A binder for this site on ribosome-binding factor A from a Marinimicrobia bacterium faced a chemically mixed surface. Along a helix and the neighbouring strands, aromatic and aliphatic side chains lay among charged and hydroxyl-bearing ones. Covering nonpolar groups is generally favourable, whereas burying polar groups is costly unless new partners replace the water they lose. All structures and binding effects described here were computed, and none was measured.

Target sequence: MMKTYSRAKRVSDELQRVLSNVIVTDDPYRLGKVVTISKVECSPDLRQAKVFVSVYDKNPKERRKVIRKLRDKSGNIRYELGRRIRLKNTPKLLFFEDDTQAYMEKIERIFQKIKYSNEESGTGE

Starting minibinder sequence: MSPEAIEAAERLFKLLRDRYARMLQSGEATGADYEFAQRQVRGLHAFLETGDEDALYALIREQ

The predicted pose of the binder on its target:
């Protein structure tokens, strides 16, 4: 148990580095957008890895298309990953979007609330 | 938070948002550039939750 937990953390860090090379360098899957692997969370049994991807596009539909394409290519990506790492079993890859644009939207809403509270009453009843 | 800090934070946010948009449009930004931008946005959000004005002005100086 303790060895598996510690190994899962080290594997997660290695997967982040390798997956950045597999996915980002030369855009081999033709994503057409700039992406970064923000974080990888490998399960304790090393059978699954959650891969969090930052997609740099203002349009959420376009960001979702990139994530869908990565999911469609997950088998090919897993194969390339397996060729580059030394694990008994290559983890299944589950892709998710990292929330950078969502954080910007949250910040904007905070400023709107501050202005509404302090300066603007015209929107109230 | 002081009104001056709120104003400075809003100016920082506009700077970060505009720079991020230019990075997306240029297509030449590196992964390290995006990681830096992400950390700046997270740092600004943290200031808005904590009110730590020294942290805010540290972020502003990094620009």
């Amino acid at each position: 148990m303790m060895k598996t937990y510690s190994r899962a953390k080290r594997v997660s860090d290695e997967l982040q580095r390798v997956l950045s090379n597999v996915i980002v360098t030369d855009d081999p899957y033709r994503l057409g957008k700039v992406v970064t692997i923000s974080k990888v969370e490998c399960s304790p049994d090393l059978r699954q890895a959650k891969v969090f991807v930052s997609v740099y596009d203002k349009n959420p539909k376009e960001r979702r298309k990139v994530i869908r394409k990565l999911r469609d290519k997950s088998g090919n990506i897993r194969y390339e990953l397996g060729r580059r790492i030394r694990l008994k079993n290559t983890p299944k890859l589950l892709f998710f979007e990292d929330d950078t644009q969502a954080y910007m939207e949250k910040i904007e809403r905070i400023f709107q609330k501050i202005k509404y509270s302090n300066e603007e009453s015209g929107t109230g009843e | 938070m002081s009104p001056e800090a709120i104003e400075a934070a809003e100016r920082l946010f506009k700077l970060l948002r505009d720079r991020y948009a230019r990075m997306l449009q240029s297509g030449e930004a590196t992964g390290a550039d995006y990681e830096f931008a992400q950390r700046q946005v997270r740092g600004l959000h943290a200031f808005l939750e904590t009110g730590d004005e020294d942290a805010l002005y540290a972020l502003i100086r990094e620009q």

The 63-residue binder initially set two helices against the target helix. Binder I6, A9, E10, F13 and Y20 lay along the target stretch from T100 to K115, while binder V41, L44, H45 and L48 met it between Y103 and F111. Each candidate was made from the best design so far, the incumbent, and its changes were carried forward only if it took that place.

## Candidate 1: G31A/E35W

Neither G31 nor E35, both in the binder's second helix, had a consistent target partner. G31A/E35W was predicted to strengthen binding greatly, and this candidate became the incumbent. In a shifted pose, A31 lay against target E41 and F52, with a backbone hydrogen bond to E41, and W35 covered target F52 and F96. The backbones of binder G27 and A29 also bonded to target K39. Burial of the aromatic patch plausibly helped, although the changes were not tested separately.

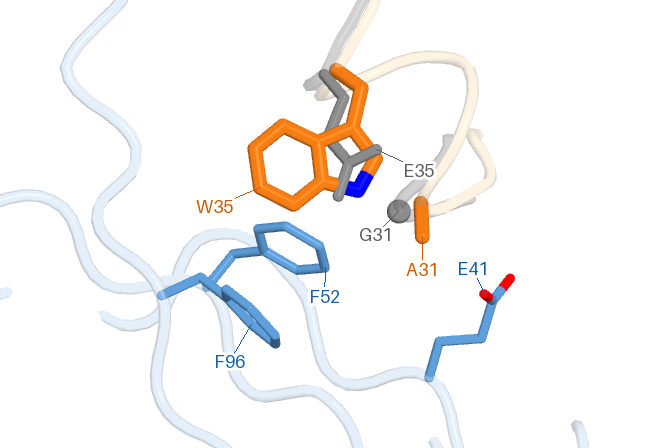
G31A/E35W near target E41, F52 and F96, with the old binder superposed on the new pose (old side chains gray, new ones orange, target residues blue). Only one of the repeated predictions is pictured each time, with dashes for its possible hydrogen bonds; the text counts only contacts that most of the models share.

## Candidate 2: L24R/A37V

Binder L24 only grazed target S38, as A37 did target T100. L24R/A37V was predicted to strengthen binding, and both changes were kept. R24 rested on S38 and hydrogen-bonded to target T36, whereas V37 remained peripheral. A long, positively charged side chain may have suited this polar surface, though valine could also have contributed.

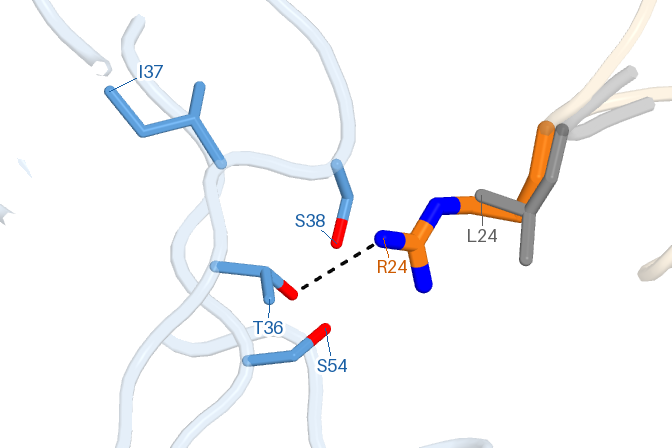
L24R beside target T36, I37, S38 and S54.

## Candidate 3: R42V/E49W

Binder R42 formed a salt bridge with target D99 and leaned on Y103, while E49 scarcely reached target I110. R42V/E49W was predicted to weaken binding sharply. V42 kept the Y103 contact without the salt bridge, W49 found no new partner, and binder A29 lost its bond to target K39. Giving up a charge pair without compensation was a likely cost.

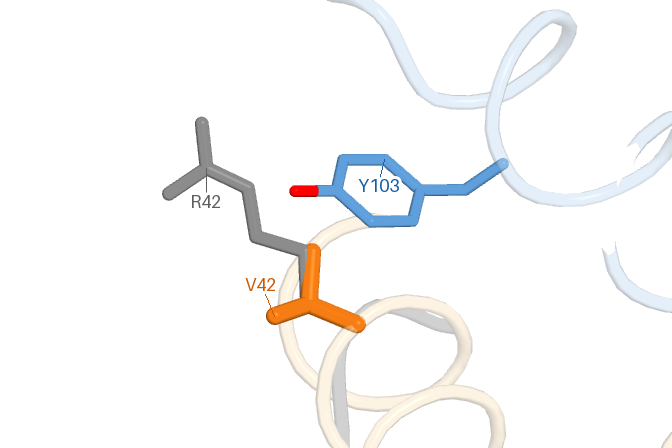
R42V beside target Y103, with the old binder superposed on the new pose.

## Candidate 4: Y34F/H45L

Binder Y34 lay over target S38 and K39, hydrogen-bonding to the S38 backbone, and H45 met target Y103, K106 and I107. The prediction for Y34F/H45L was weaker binding. Both replacements kept their neighbours, but F34 lacked the hydrogen bond. Loss of either the hydroxyl or the flat histidine ring may have outweighed new interactions elsewhere with target K9 and K106.

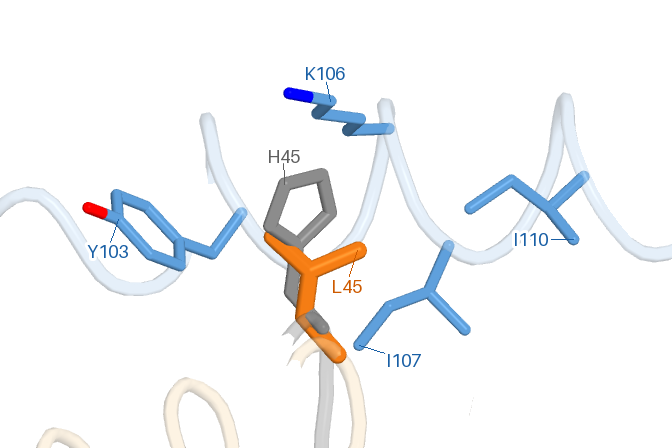
H45L among target Y103, K106, I107 and I110.

## Candidate 5: R24D/T30Y

R24D/T30Y replaced the binder arginine contacting target T36 and S38, and a loop threonine that brushed target E41. Binding was predicted to weaken greatly. D24 lost the hydrogen bond and hardly reached S38, while Y30 stayed marginal. A short, acidic side chain was probably a poor substitute for a long, basic one.

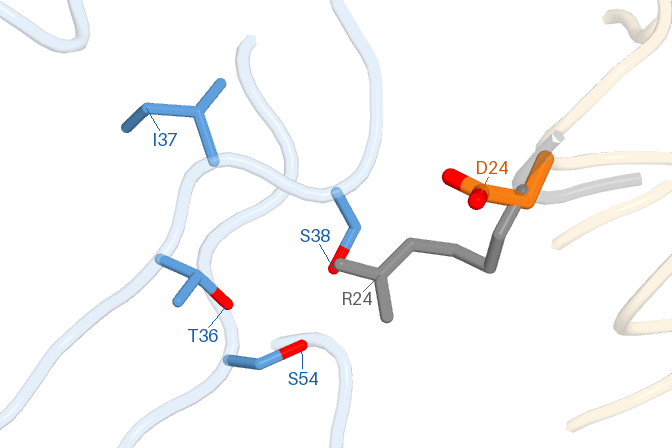
R24D near target T36, I37, S38 and S54.

## Candidate 6: E10A/F13L

Binder E10 touched target F111, and F13 spanned target M104, I107, E108 and F111. E10A/F13L left predicted binding about the same, so the incumbent stayed. A10 still met F111, and L13 lost only E108, suggesting that leucine covered the nonpolar part of this patch adequately.

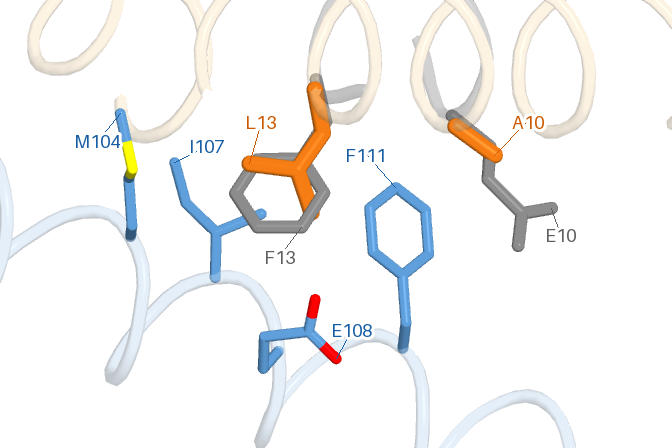
E10A/F13L against target M104, I107, E108 and F111.

## Candidate 7: A31G/Y34F

A31G/Y34F removed the methyl from the binder alanine beside target E41 and F52, and the hydroxyl bonded to target S38. Predicted binding was essentially unchanged. G31 retained only its backbone bond to E41, and F34 still covered target S38 and K39. Both groups thus seemed dispensable, which pointed indirectly to E35W for the gain in candidate 1 and H45L for the loss in candidate 4.

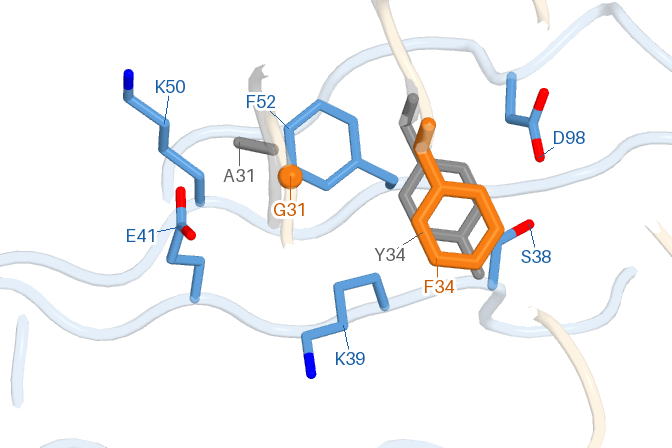
A31G/Y34F near target S38, K39, E41 and F52.

## Candidate 8: A29R/Y34R

Binder A29 bonded through its backbone to target K39, and Y34 sat on target S38 and K39. A29R/Y34R was predicted to weaken binding severely. R29 had no persistent contact, R34 merely skimmed K39, and binder R24 and A31 also lost interactions. Positive charges near the target lysine may have unsettled this region, despite a new salt bridge from binder R17 to target E108.

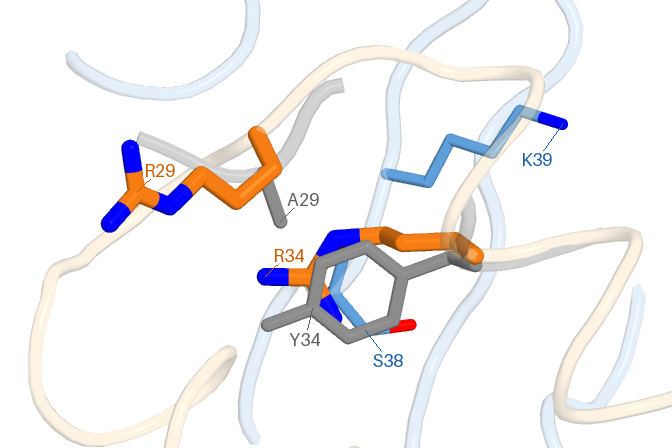
A29R/Y34R near target S38 and K39, with the old binder superposed on the new pose.

## Candidate 9: Y20S/Y34T

Binder Y20 hydrogen-bonded to target D98 and also contacted T100 and M104, while Y34 covered target S38 and K39. Y20S/Y34T was predicted to weaken binding. S20 only grazed T100 and M104, T34 met target F52 instead of its former partners, and binder R24 lost its contacts. Small hydroxyl-bearing residues apparently lacked the reach and surface of the rings.

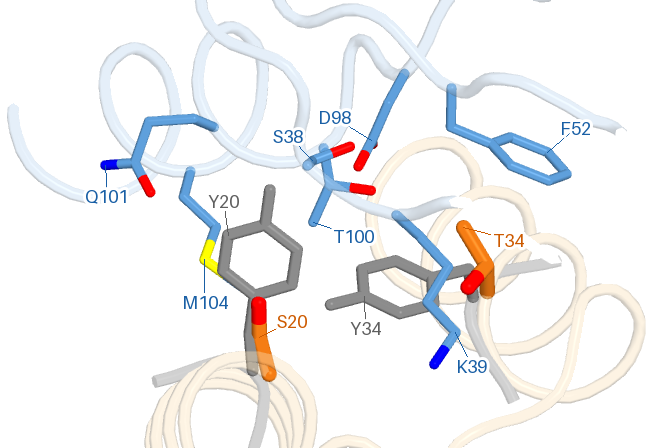
Y20S/Y34T among target S38, K39, F52, D98, T100 and M104.

## Candidate 10: E10L/R24V

Binder E10 adjoined target F111, and R24 engaged target T36 and S38. With E10L/R24V, binding was predicted to weaken. L10 preserved the F111 contact, but V24 had no lasting partner, making loss of the arginine the likelier cause.

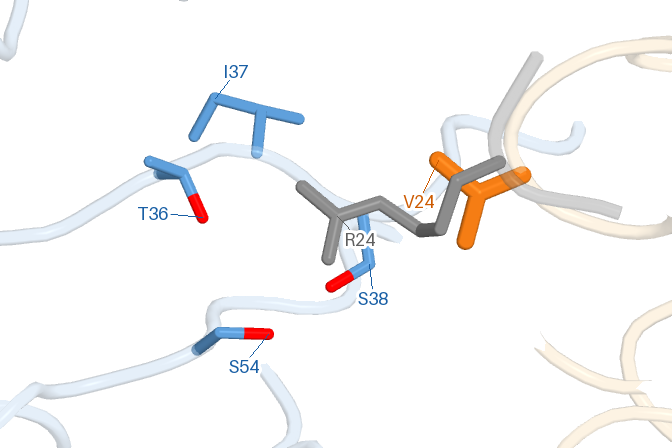
R24V near target T36, I37, S38 and S54.

## Candidate 11: Y20H/W35I

Y20H/W35I altered the binder tyrosine bonded to target D98 and the tryptophan spanning target F52 and F96. The pair was predicted to weaken binding. H20 kept target T100 and M104 but lost D98, I35 reached only F52, and binder Y34 lost its hydrogen bond. Both replacements may have been too short to bridge their predecessors' partners.

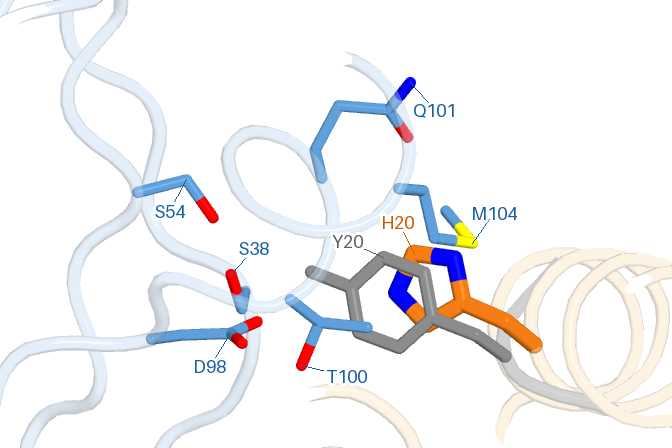
Y20H near target D98, T100, Q101 and M104.

## Candidate 12: R24K/V41I

Binder R24 contacted target T36 and S38, and V41 nestled against target T100, Y103 and M104. No appreciable change in binding was predicted for R24K/V41I. K24 made no stable contact, while I41 exchanged T100 for target I107. Positive charge at position 24 may therefore have mattered more than the hydrogen bond, unless isoleucine offset a loss.

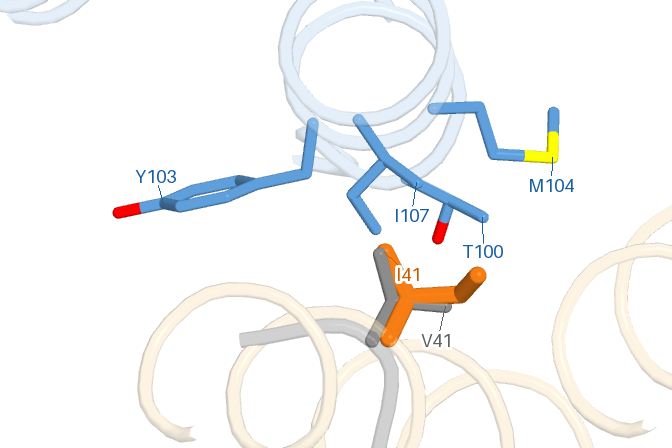
V41I against target T100, Y103, M104 and I107.

## Candidate 13: E10R/R24L

E10R/R24L reversed the binder charge beside target F111 and removed the arginine bonded to target T36. Much weaker binding was predicted. R10 still touched F111 and L24 touched target S38, but binder A29, A31 and V41 each lost an interaction. This was consistent with a preference for positive charge at position 24, although E10R may have added to the penalty.

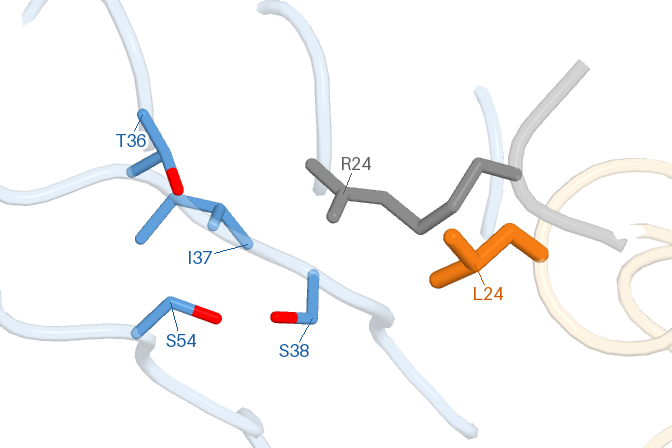
R24L beside target T36, I37, S38 and S54.

## Candidate 14: E28D/H45F

In the binder loop, E28 formed a salt bridge with target K9, while H45 in the second helix met target Y103, K106 and I107. E28D/H45F was predicted to leave binding much as it was. D28 lost the salt bridge, and F45 added target I110 to the histidine's partners. Either the effects cancelled or both were small, with one flat ring standing in for another.

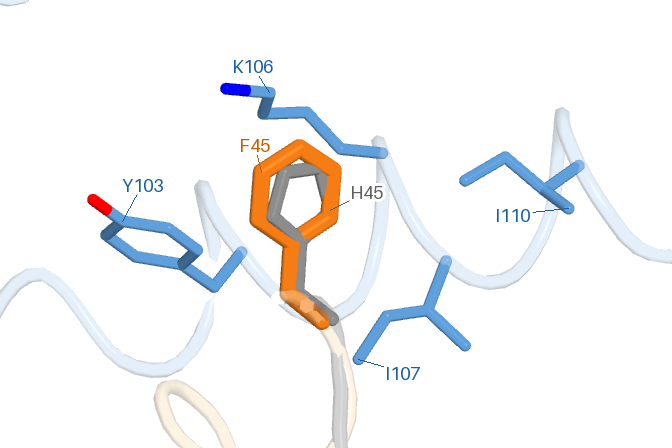
H45F among target Y103, K106, I107 and I110.

## Candidate 15: F13L/V41A

Binder F13 and V41 both bore on the target helix, sharing M104. Predicted binding held roughly level with F13L/V41A. L13 retained the phenylalanine's partners, whereas A41 made only glancing contacts. Binder V37 settled against target T100, perhaps compensating for the smaller side chain.

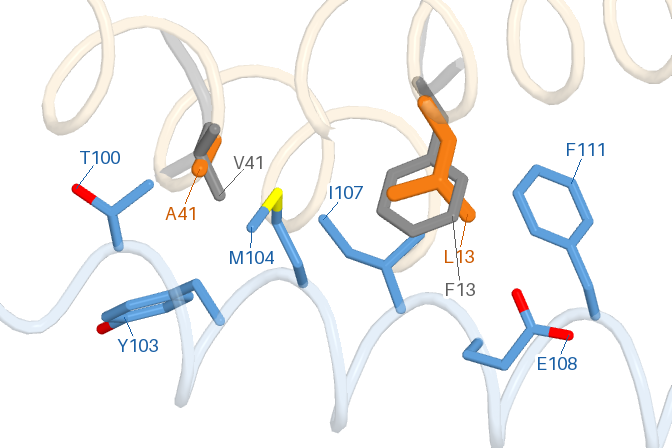
F13L/V41A along target T100, Y103, M104, I107, E108 and F111.

## Candidate 16: R17V/R24E

Binder R17 rested on target M104, and R24 reached target T36 and S38. R17V/R24E was predicted to weaken binding. V17 maintained the M104 contact, but E24 placed a negative charge near target D98. The implied repulsion offered a reason why basic residues had fared better here.

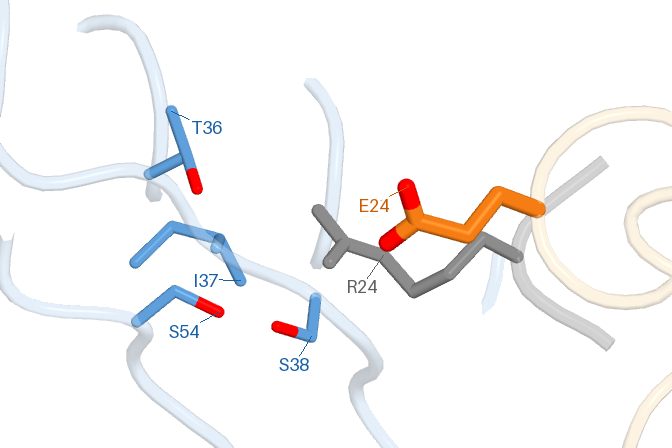
R24E near target T36, I37, S38 and S54.

## Candidate 17: R17V/Y34L

R17V/Y34L replaced the binder arginine on target M104 and the tyrosine on target S38 and K39. This combination was predicted to weaken binding. V17 again kept its partner, while L34 contacted target F52 and D98 instead. An aromatic ring seemed better suited to S38 and K39, but a cost from R17V, shared with the preceding candidate, could not be excluded.

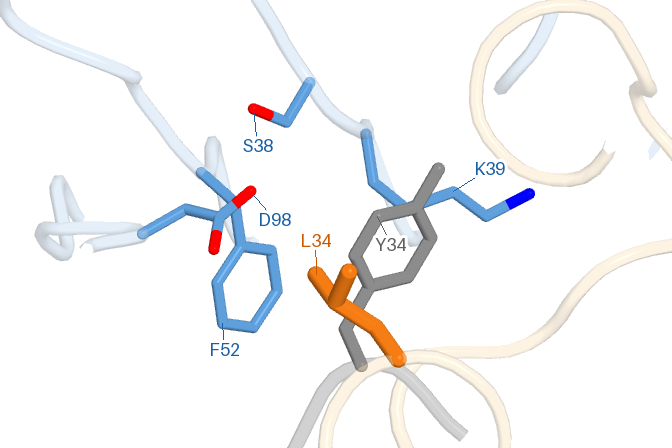
Y34L among target S38, K39, F52 and D98.

## Candidate 18: I6W/A31R

Binder I6 lightly touched target F111 and I114, and A31 sat against target E41 and F52. I6W/A31R was predicted to weaken binding substantially. W6 made fuller contact with its neighbours, but R31, although still beside E41 and F52, lost the backbone hydrogen bond. Its bulk may have hindered a close approach to the strands.

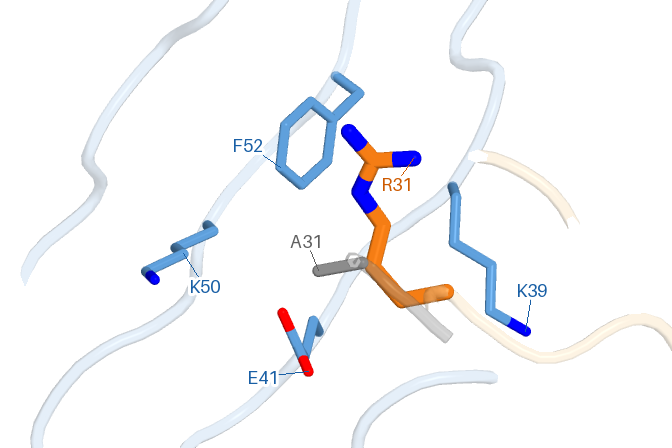
A31R near target K39, E41, K50 and F52.

## Candidate 19: A29L/A31I

Binder A29 and A31 made backbone hydrogen bonds to target K39 and E41, respectively. For A29L/A31I, binding was predicted to weaken greatly. Both bonds survived, and binder Y34 lost only its packing against target S38. Crowding was possible, but the contacts did not explain so large an effect.

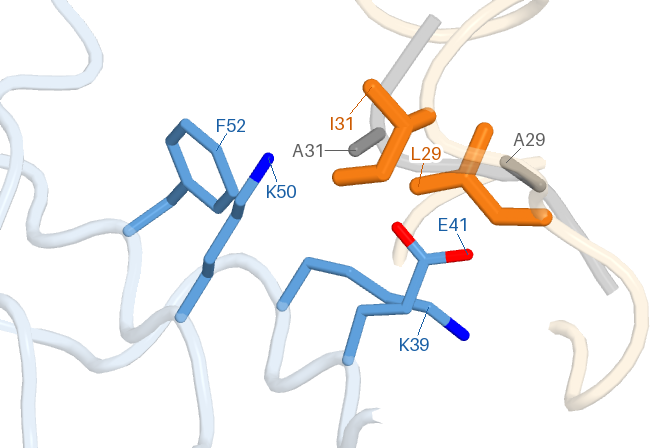
A29L/A31I near target K39, E41, K50 and F52.

## The resulting design and the site's preferences

The best design was candidate 2, which carried G31A/E35W and L24R/A37V. It was predicted to bind far more strongly than the starting design, and its interface was modelled with confidence.

Final sequence: MSPEAIEAAERLFKLLRDRYARMRQSGEATAADYWFVQRQVRGLHAFLETGDEDALYALIREQ

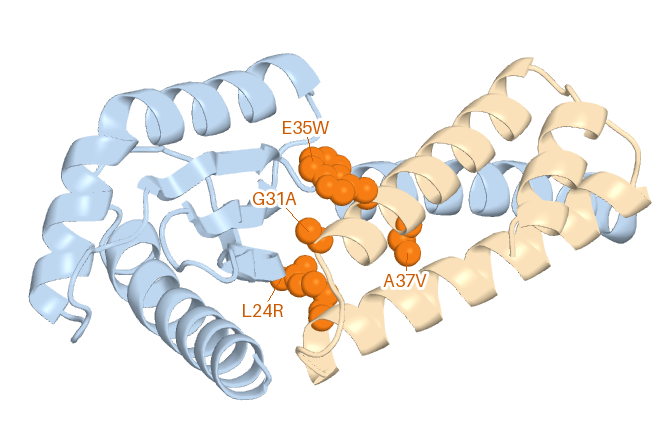
The final complex, with the target pale blue, the binder pale orange and side chains that differ from the start as orange spheres.

The predictions favoured a binder that engaged the target's strands as well as its helix, although paired changes made each positional preference an inference. On the strands, they favoured tryptophan at binder position 35 over target F52 and F96, an aromatic ring at 34 over target S38 and K39, and arginine or lysine at 24. Small residues at binder positions 29 and 31 suited the backbone's approach to target K39 and E41. Between strands and helix, the preferred arrangement paired binder Y20 with target D98, and binder Q38 and R42 with target D99.

The target helix appeared more tolerant. It accepted phenylalanine or leucine at binder position 13, alanine, valine or isoleucine at 41, and histidine or phenylalanine at 45. Binder L44 and L48 supplied further nonpolar contact around target I107 but were never varied. The predictions argued against bulk at binder positions 29 and 31, acidic or aliphatic residues at 24, smaller side chains at 20 and 35, loss of the ring at 34 or 45, and removal of the salt bridge at 42.